# Design review: an antibody Fv against a GntR-family regulator

The starting design is an antibody Fv modelled against a GntR-family regulatory protein from Micromonosporaceae, possibly a single domain of it.

Target sequence: MSEAAYLQVARDIREQVSSGQLKPGDKLPSFAALCESYGVSNTVIRAAMLLLKAEGLIDGRQGKGVYITKTPPR

Starting design: VH: QVQLVQSGAEVKKPGASVKVSCKASGYSFEIYAINWMRQAPGQGLEWMGWIWANGGRKTYADKFQGRVTFTLDTSISTAYMELSRLRSDDTAVYYCARGANFWMNLKYWGQGTLVTVSS VL: DVVMTQSPLSLPVTLGQPASISCRSSQSVLASSGFTPLHWYLQKPGQSPQLLIYLVSNRASGVPDRFSGSGSGTDFTLKISRVEAEDVGVYYCMQVLDFRPTFGQGTKLEIK

Predicted complex (target, then binder):
Amino acid sequence: MSEAAYLQVARDIREQVSSGQLKPGDKLPSFAALCESYGVSNTVIRAAMLLLKAEGLIDGRQGKGVYITKTPPR
Amino acid sequence: QVQLVQSGAEVKKPGASVKVSCKASGYSFEIYAINWMRQAPGQGLEWMGWIWANGGRKTYADKFQGRVTFTLDTSISTAYMELSRLRSDDTAVYYCARGANFWMNLKYWGQGTLVTVSS
Amino acid sequence: DVVMTQSPLSLPVTLGQPASISCRSSQSVLASSGFTPLHWYLQKPGQSPQLLIYLVSNRASGVPDRFSGSGSGTDFTLKISRVEAEDVGVYYCMQVLDFRPTFGQGTKLEIK
């Protein structure tokens, strides 16, 4: 996977929310499942999640997992 | 460990309906979509659609639109596929499978349910 | 819908020899995100399909390294470096653009 892999993962999730495949309130799969889905390392998934969280698109809920919080801006 | 267990074989007459169940275990049922496929005798795999507990979303392949209905019972972690107005060419093994929702790399498959439609 | 065309449809192979299966799509299998959702499955006789390769070239857990996938755009290949008896079955490629998968017709691999 290229050094831009976390950006590809983040873009894919953003696009799924903007298309309506993922909606605010949806719970994301575990990090292990995300690694399997994208064929990437845990480090890549963590970096993607940090980026999406900084953008306000996801939020962690302790003991509950990670959720979509809003539709991404254009 | 993830497991999908389907209901048993069915024999139906043309015009009837069939409802196949797929009971899931070993994971949080609401997170992952359940995909439905079928395979006619001696033929390849055909995707019928998916259903996802998150928000109750579902999609049907165009070929089955209007004849197939997917439902869920989240209290028992079970997905259902109902196919109506059965024809003899609906005779097939029906499979449920789970992927990771995003790219549908379908890792976990049910054992299959043979539905035979004959007059 | 995206049409997936496999070749050959029947593949007799001598035990221990390599095998190669082609899958061609009617349009590019490249998502706007940059991922290529192209997967390979093996259905052994009397069994449910099992995932072999996902996203073109990633081996699923427990899949031996004699299996490899490659390709891009519209042309994809599954290779088995040394065919073993347990590899007998039907191989399917599947694309998942727009979350609407379509399968290839299948390639039946047999030991001759």
């Amino acid at each position: 996977m290229s050094e831009a892999a976390y950006l590809q993962v983040a873009r894919d999730i953003r696009e799924q929310v903007s298309s309506g495949q993922l909606k605010p309130g949806d719970k994301l799969p575990s990090f292990a499942a995300l690694c399997e889905s994208y064929g990437v390392s845990n480090t890549v998934i963590r970096a993607a999640m940090l980026l999406l969280k900084a953008e306000g698109l996801i939020d962690g809920r302790q003991g509950k997992g990670v959720y979509i919080t809003k539709t991404p801006p254009r | 460990q993830v497991q999908l267990v389907q209901s048993g074989a069915e024999v139906k007459k043309p015009g009837a309906s069939v409802k196949v169940s797929c009971k899931a275990s070993g994971y949080s049922f609401e997170i992952y979509a359940i995909n439905w496929m079928r395979q006619a005798p001696g033929q390849g795999l055909e995707w019928m659609g998916w259903i996802w507990a998150n928000g109750g979303r579902k999609t049907y392949a165009d070929k089955f639109q209007g004849r197939v209905t997917f439902t869920l019972d989240t209290s028992i972690s079970t997905a259902y596929m109902e196919l109506s107005r059965l024809r003899s060419d609906d005779t097939a093994v029906y499979y449920c499978a789970r992927g990771a929702n995003f790219w549908m790399n379908l890792k976990y498959w049910g054992q299959g349910t043979l539905v035979t439609v004959s007059s | 819908d995206v049409v997936m065309t496999q070749s050959p449809l029947s593949l007799p192979v001598t035990l221990g020899q390599p095998a190669s299966i082609s899958c061609r799509s009617s349009q590019s299998v490249l998502a706007s995100s940059g991922f290529t959702p192209l997967h390979w499955y093996l259905q052994k006789p009397g069994q449910s399909p099992q995932l072999l390769i996902y996203l073109v070239s990633n081996r699923a857990s427990g899949v031996p390294d004699r299996f490899s996938g490659s390709g891009s755009g519209t042309d994809f290949t599954l290779k088995i470096s040394r065919v073993e008896a347990e590899d007998v079955g039907v191989y399917y490629c599947m694309q998942v653009l727009d979350f609407r998968p379509t399968f290839g017709q299948g390639t039946k691999l047999e030991i001759k």

Numbering runs sequentially along each chain and follows no antibody scheme. Heavy-chain CDR-H1 and CDR-H2 sit against the target loop spanning Q21 to P29. Light-chain CDR-L1 lies along the target helix bearing Q8, D12 and E15, while CDR-H3 reaches both this helix and the one bearing E36 and Y38.

All structures and binding outcomes here come from computation, with no experimental measurement behind them. Each mutant is compared with the template, the best design up to that point.

## Light-chain F to M at position 35

Replacing light-chain F35 with M is expected to weaken the complex. The ring rests against target Q8, V9 and Y38, and the mutant cannot be placed reliably. A flexible side chain probably fills this patch less well, so F stays.

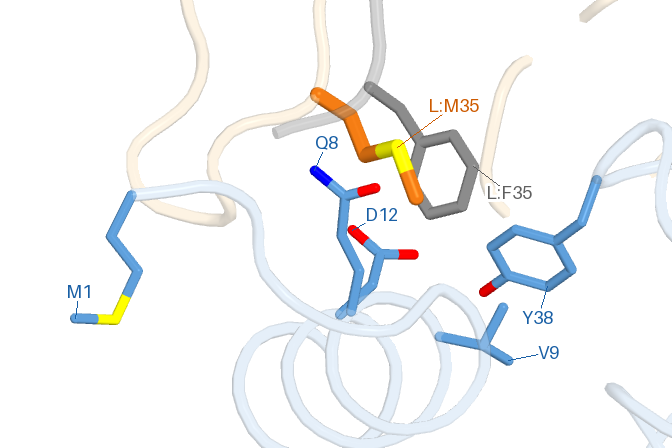
Light-chain F to M at position 35, with the old side chain gray, the new one orange and target residues, including Q8, V9 and Y38, blue. These views use one predicted model apiece and draw its polar contacts as dashes; the text goes by what most predictions agree on, which may be fewer bonds.

## Light-chain L to F at position 55

Against the target, light-chain L to F at position 55 makes for an essentially unchanged binder in the model. F keeps the contact with target Y38 and adds S37, but heavy-chain F102 loses target L34. These shifts may cancel, and the template keeps L.

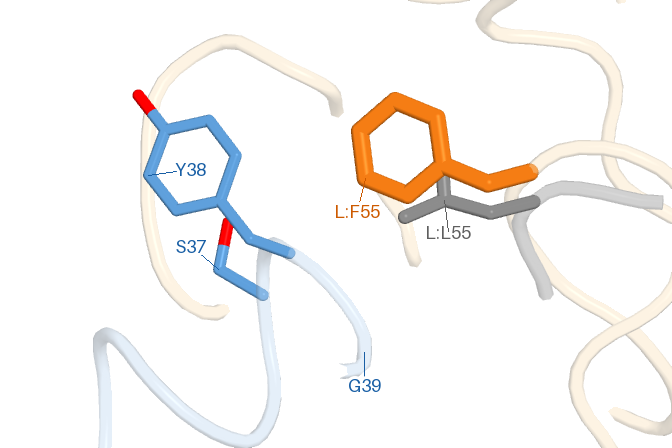
Light-chain L to F at position 55, beside target S37, Y38 and G39.

## Heavy-chain N to Y at position 54

Predicted affinity following heavy-chain N to Y at position 54 turns out lower. N touches target D26 and hydrogen-bonds to the K27 backbone. The mutant has no dependable placement, but the ring may be too bulky to preserve that bond.

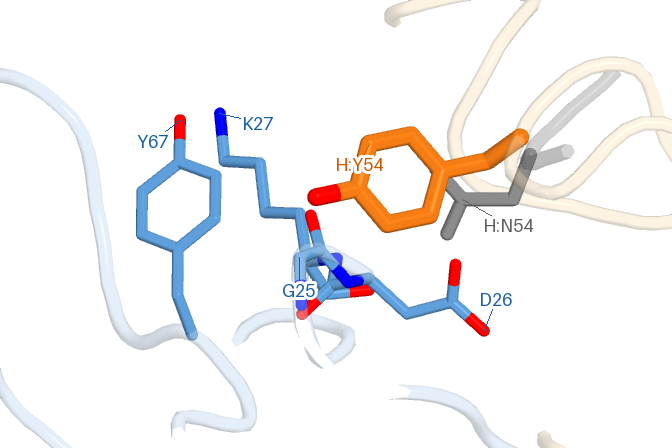
Heavy-chain N to Y at position 54, overlaid on the template's pose near target D26 and K27.

## Heavy-chain I to V at position 31 and Y to H at position 32

Together, heavy-chain I to V at position 31 and Y to H at position 32 are expected to strengthen the complex. V retains target K27 and P29 and adds L28, while H meets P29 as Y does. Light-chain S33 also gains a backbone hydrogen bond to target Q8. Smaller side chains may let the loop settle closer, though neither replacement can be credited alone. Both enter the template.

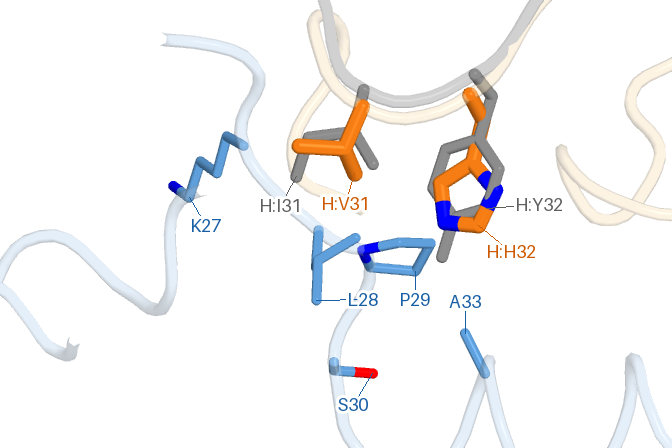
Heavy-chain I to V at position 31 and Y to H at position 32, beside target K27, L28 and P29.

## Light-chain S to Y at position 33

Light-chain S to Y at position 33 makes for a far worse predicted binder. S hugs the target helix, hydrogen-bonding to D12 and making backbone hydrogen bonds with Q8, R11 and E15. The mutant's position is uncertain, and a large ring plausibly prevents so close an approach.

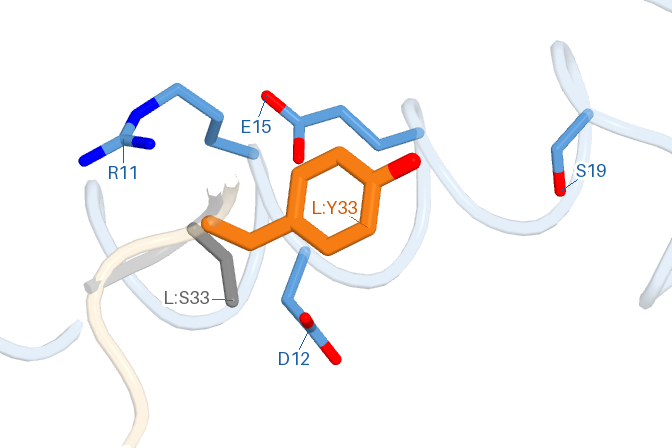
Light-chain S to Y at position 33, overlaid on the template's pose near target R11, D12 and E15.

## Light-chain Y to T at position 54

Computed affinity following light-chain Y to T at position 54 is lower. In the current template this framework Y lies against target G39. T only grazes target E36, and light-chain S33 loses its backbone bond to target Q8. T seems too short here, so Y stays.

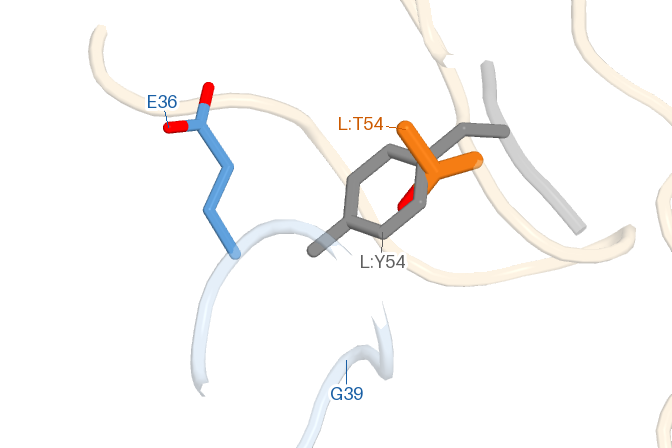
Light-chain Y to T at position 54, beside target E36 and G39.

## Heavy-chain R to N at position 57

Replacing heavy-chain R57 with N is expected to weaken the complex greatly. R lies along target K23 and forms a salt bridge with D26. No trustworthy arrangement emerges for the mutant, whose short, neutral side chain presumably supplies neither the reach nor the charge.

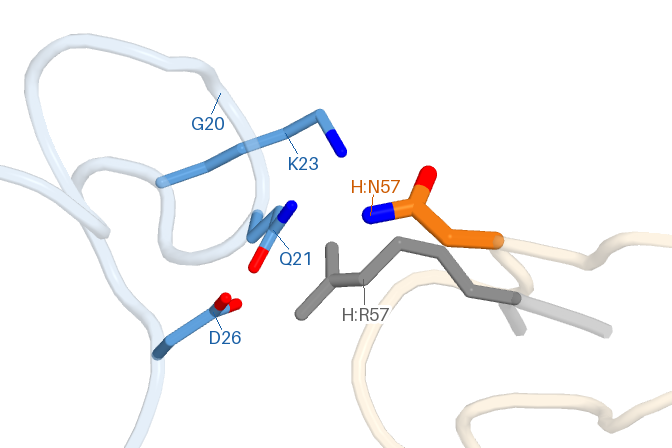
Heavy-chain R to N at position 57, beside target K23 and D26.

## Heavy-chain N to Q at position 54

Against the target, heavy-chain N to Q at position 54 makes for a better modelled binder. Q preserves the contact with target D26 and the bond to the K27 backbone, and now also leans against K27. Elsewhere, heavy-chain A100 meets target E36, and heavy-chain N101 gains a backbone bond to target S37. The extra methylene appears to improve reach while keeping the amide. Q joins the template.

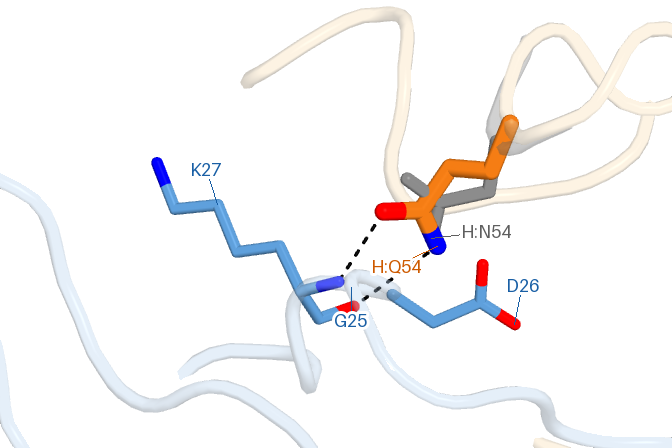
Heavy-chain N to Q at position 54, beside target G25, D26 and K27.

## Heavy-chain W to H at position 52

Predicted affinity following heavy-chain W to H at position 52 turns out much lower. W covers target L22, and the mutant finds no convincing fit. The smaller, more polar ring is probably a poor partner for leucine.

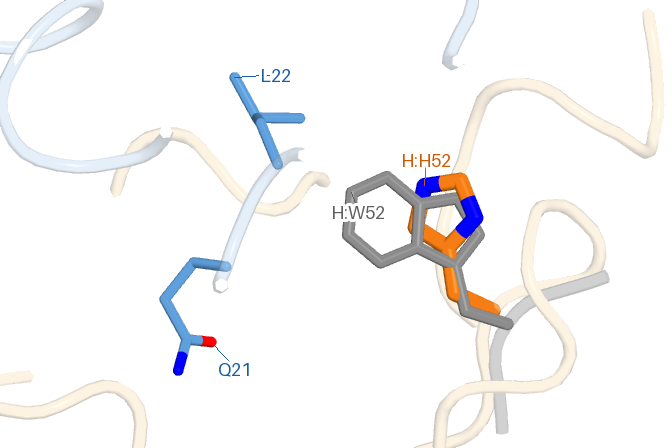
Heavy-chain W to H at position 52, beside target Q21 and L22.

## Heavy-chain Q to S at position 54

Replacing heavy-chain Q54 with S is expected to weaken the complex sharply. S merely brushes target D26 and loses K27 altogether, while the contacts gained by heavy-chain A100 and N101 disappear. Polarity without length seems insufficient, and Q stays.

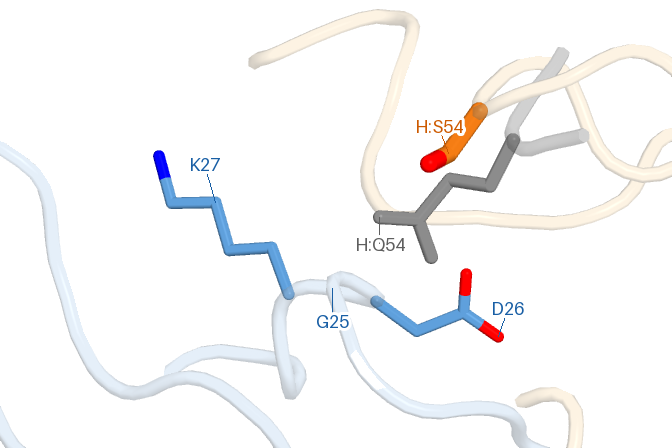
Heavy-chain Q to S at position 54, beside target G25, D26 and K27.

## Heavy-chain W to Q at position 103

Heavy-chain W to Q at position 103 makes for a better predicted binder. Like W, Q hydrogen-bonds to target D12, but it trades packing there for S37 and Y38 and adds a backbone bond to S37. Heavy-chain R98 and Y108 engage target E36, although some contacts elsewhere lapse. A slimmer polar side chain may fit better between the helices. Q is carried forward.

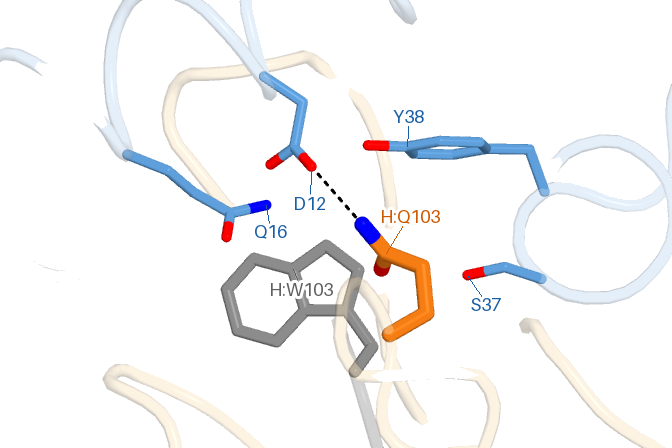
Heavy-chain W to Q at position 103, beside target D12, S37 and Y38.

## Light-chain G to I at position 34

Modelled affinity following light-chain G to I at position 34 is far lower. G scarcely meets target Q8 and R11, whereas I presses on both and on D12. Meanwhile, heavy-chain R98 and Y108 lose target E36, and heavy-chain F102 loses target L28. Added bulk may shift the whole Fv, so G stays.

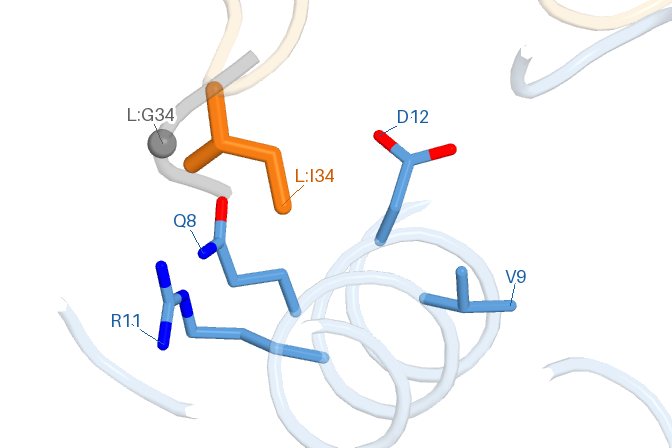
Light-chain G to I at position 34, beside target Q8, R11 and D12.

## Heavy-chain K to G at position 107

Replacing heavy-chain K107 with G is expected to leave the complex about as strong as before. The salt bridge to target E36 disappears, and G makes no lasting contact. Heavy-chain R98 also pairs with E36 in this template, which may cushion the loss. K is retained.

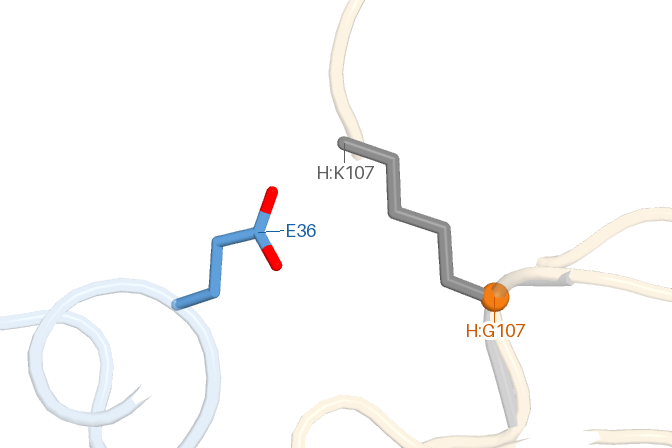
Heavy-chain K to G at position 107, beside target E36.

## Heavy-chain N to G at position 101

Against the target, heavy-chain N to G at position 101 makes for a better binder in the model. N has no stable contact in this template, while G forms a backbone hydrogen bond to target S37. Heavy-chain W52, A100 and F102 gain target Q21, E36 and I13 respectively, though heavy-chain R98 and Y108 release E36. Glycine's flexibility probably helps CDR-H3 settle. This mutant becomes the template.

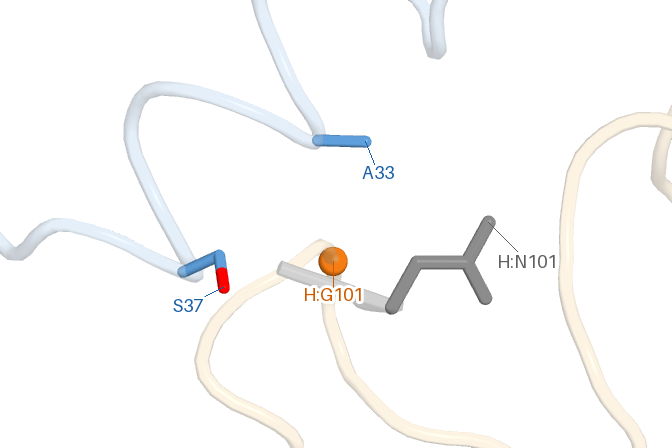
Heavy-chain N to G at position 101, beside target A33 and S37.

## Light-chain G to M at position 34

Computed affinity following light-chain G to M at position 34 turns out lower. M adds packing and a backbone bond at target Q8, and its neighbours gain contacts too, although light-chain S32 loses its backbone bond to target R11. The contacts do not readily explain the decline. G stays.

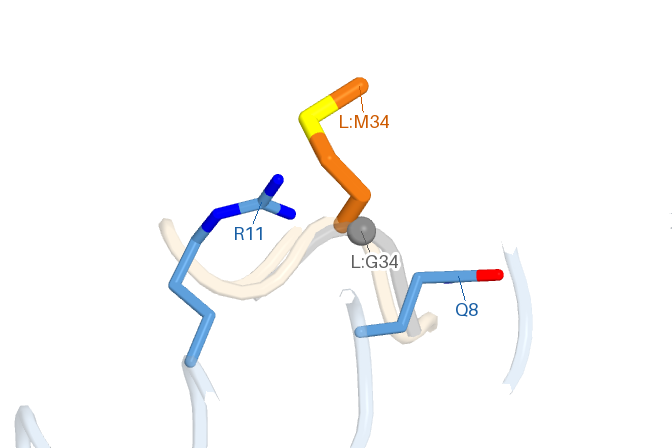
Light-chain G to M at position 34, beside target Q8 and R11.

## Heavy-chain R to Y at position 57

Replacing heavy-chain R57 with Y is expected to weaken the complex. Y rests on target Q21 and removes the like-charge approach to K23, but gives up the D26 salt bridge. Heavy-chain N105 also loses its bond to the target S37 backbone. As with N at this position, losing the salt bridge is the likely cost.

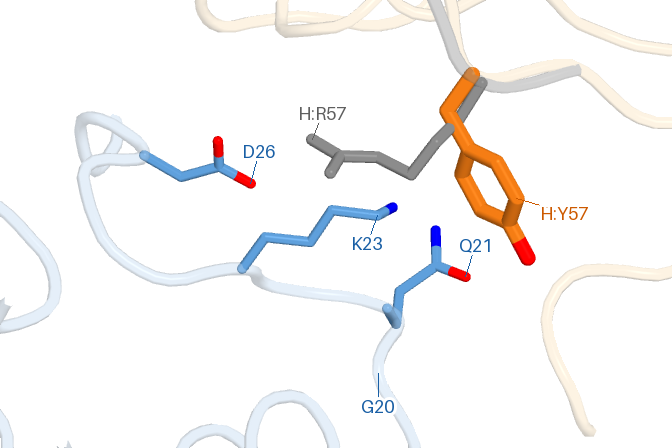
Heavy-chain R to Y at position 57, beside target Q21, K23 and D26.

## Heavy-chain Q to F at position 103

Heavy-chain Q to F at position 103 makes for a worse predicted binder. F touches target D12 and Y38 but lacks Q's hydrogen bonds to D12 and S37. Heavy-chain A100, G101 and N105 also lose contacts with target S37. Q appears to support a polar network across the loop, and it stays.

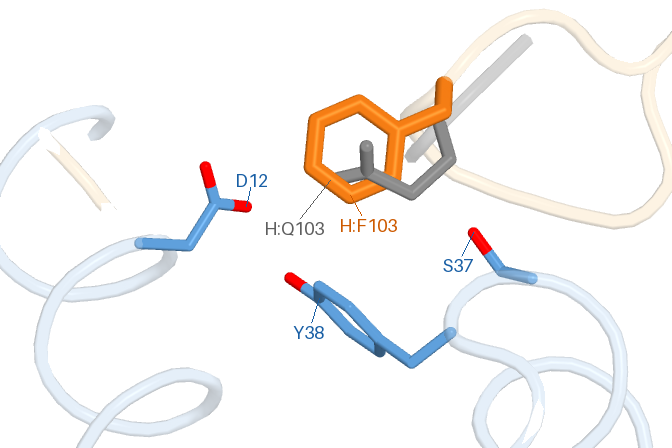
Heavy-chain Q to F at position 103, beside target D12, S37 and Y38.

## The resulting design

Best design overall: VH: QVQLVQSGAEVKKPGASVKVSCKASGYSFEVHAINWMRQAPGQGLEWMGWIWAQGGRKTYADKFQGRVTFTLDTSISTAYMELSRLRSDDTAVYYCARGAGFQMNLKYWGQGTLVTVSS VL: DVVMTQSPLSLPVTLGQPASISCRSSQSVLASSGFTPLHWYLQKPGQSPQLLIYLVSNRASGVPDRFSGSGSGTDFTLKISRVEAEDVGVYYCMQVLDFRPTFGQGTKLEIK

It carries heavy-chain V31, H32, Q54, G101 and Q103, with the light chain unchanged. It is predicted to bind far better than the starting design, and its interface is modelled with confidence.

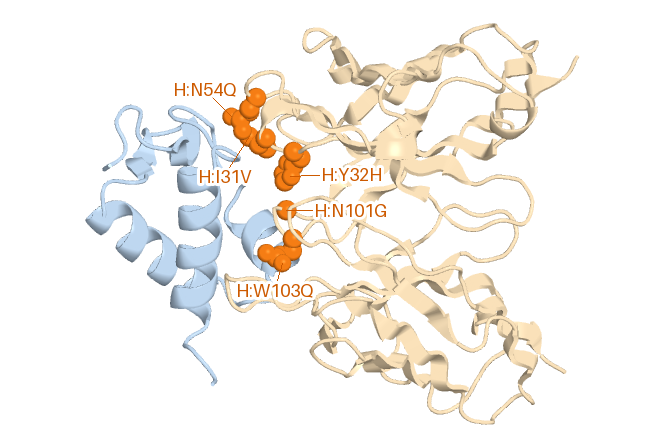
The whole final complex, with the target pale blue, the binder pale orange and side chains that differ from the start as orange spheres.

## What this target wants from a binder

Along the target loop, the predictions favor a large aromatic at heavy-chain 52 for target L22, a long amide at heavy-chain 54 for the K27 backbone, and R at heavy-chain 57 for D26. Heavy-chain V31 and H32 are favored as a pair near target P29.

In CDR-H3, they favor a flexible G101 and a polar Q103, which bond to target S37, with Q103 also reaching target D12. Heavy-chain F102 spans a broad hydrophobic patch, though no mutant tests it. The heavy-chain K107 salt bridge looks dispensable, at least while R98 shares its partner.

On the light chain, the predictions favor small residues at 33 and 34 against the target helix and aromatics at 35 and 54, while 55 accepts L or F. They argue against bulk at light-chain 33 and 34, a ring or a very short side chain at heavy-chain 54, a neutral residue at heavy-chain 57, and an aromatic at heavy-chain 103.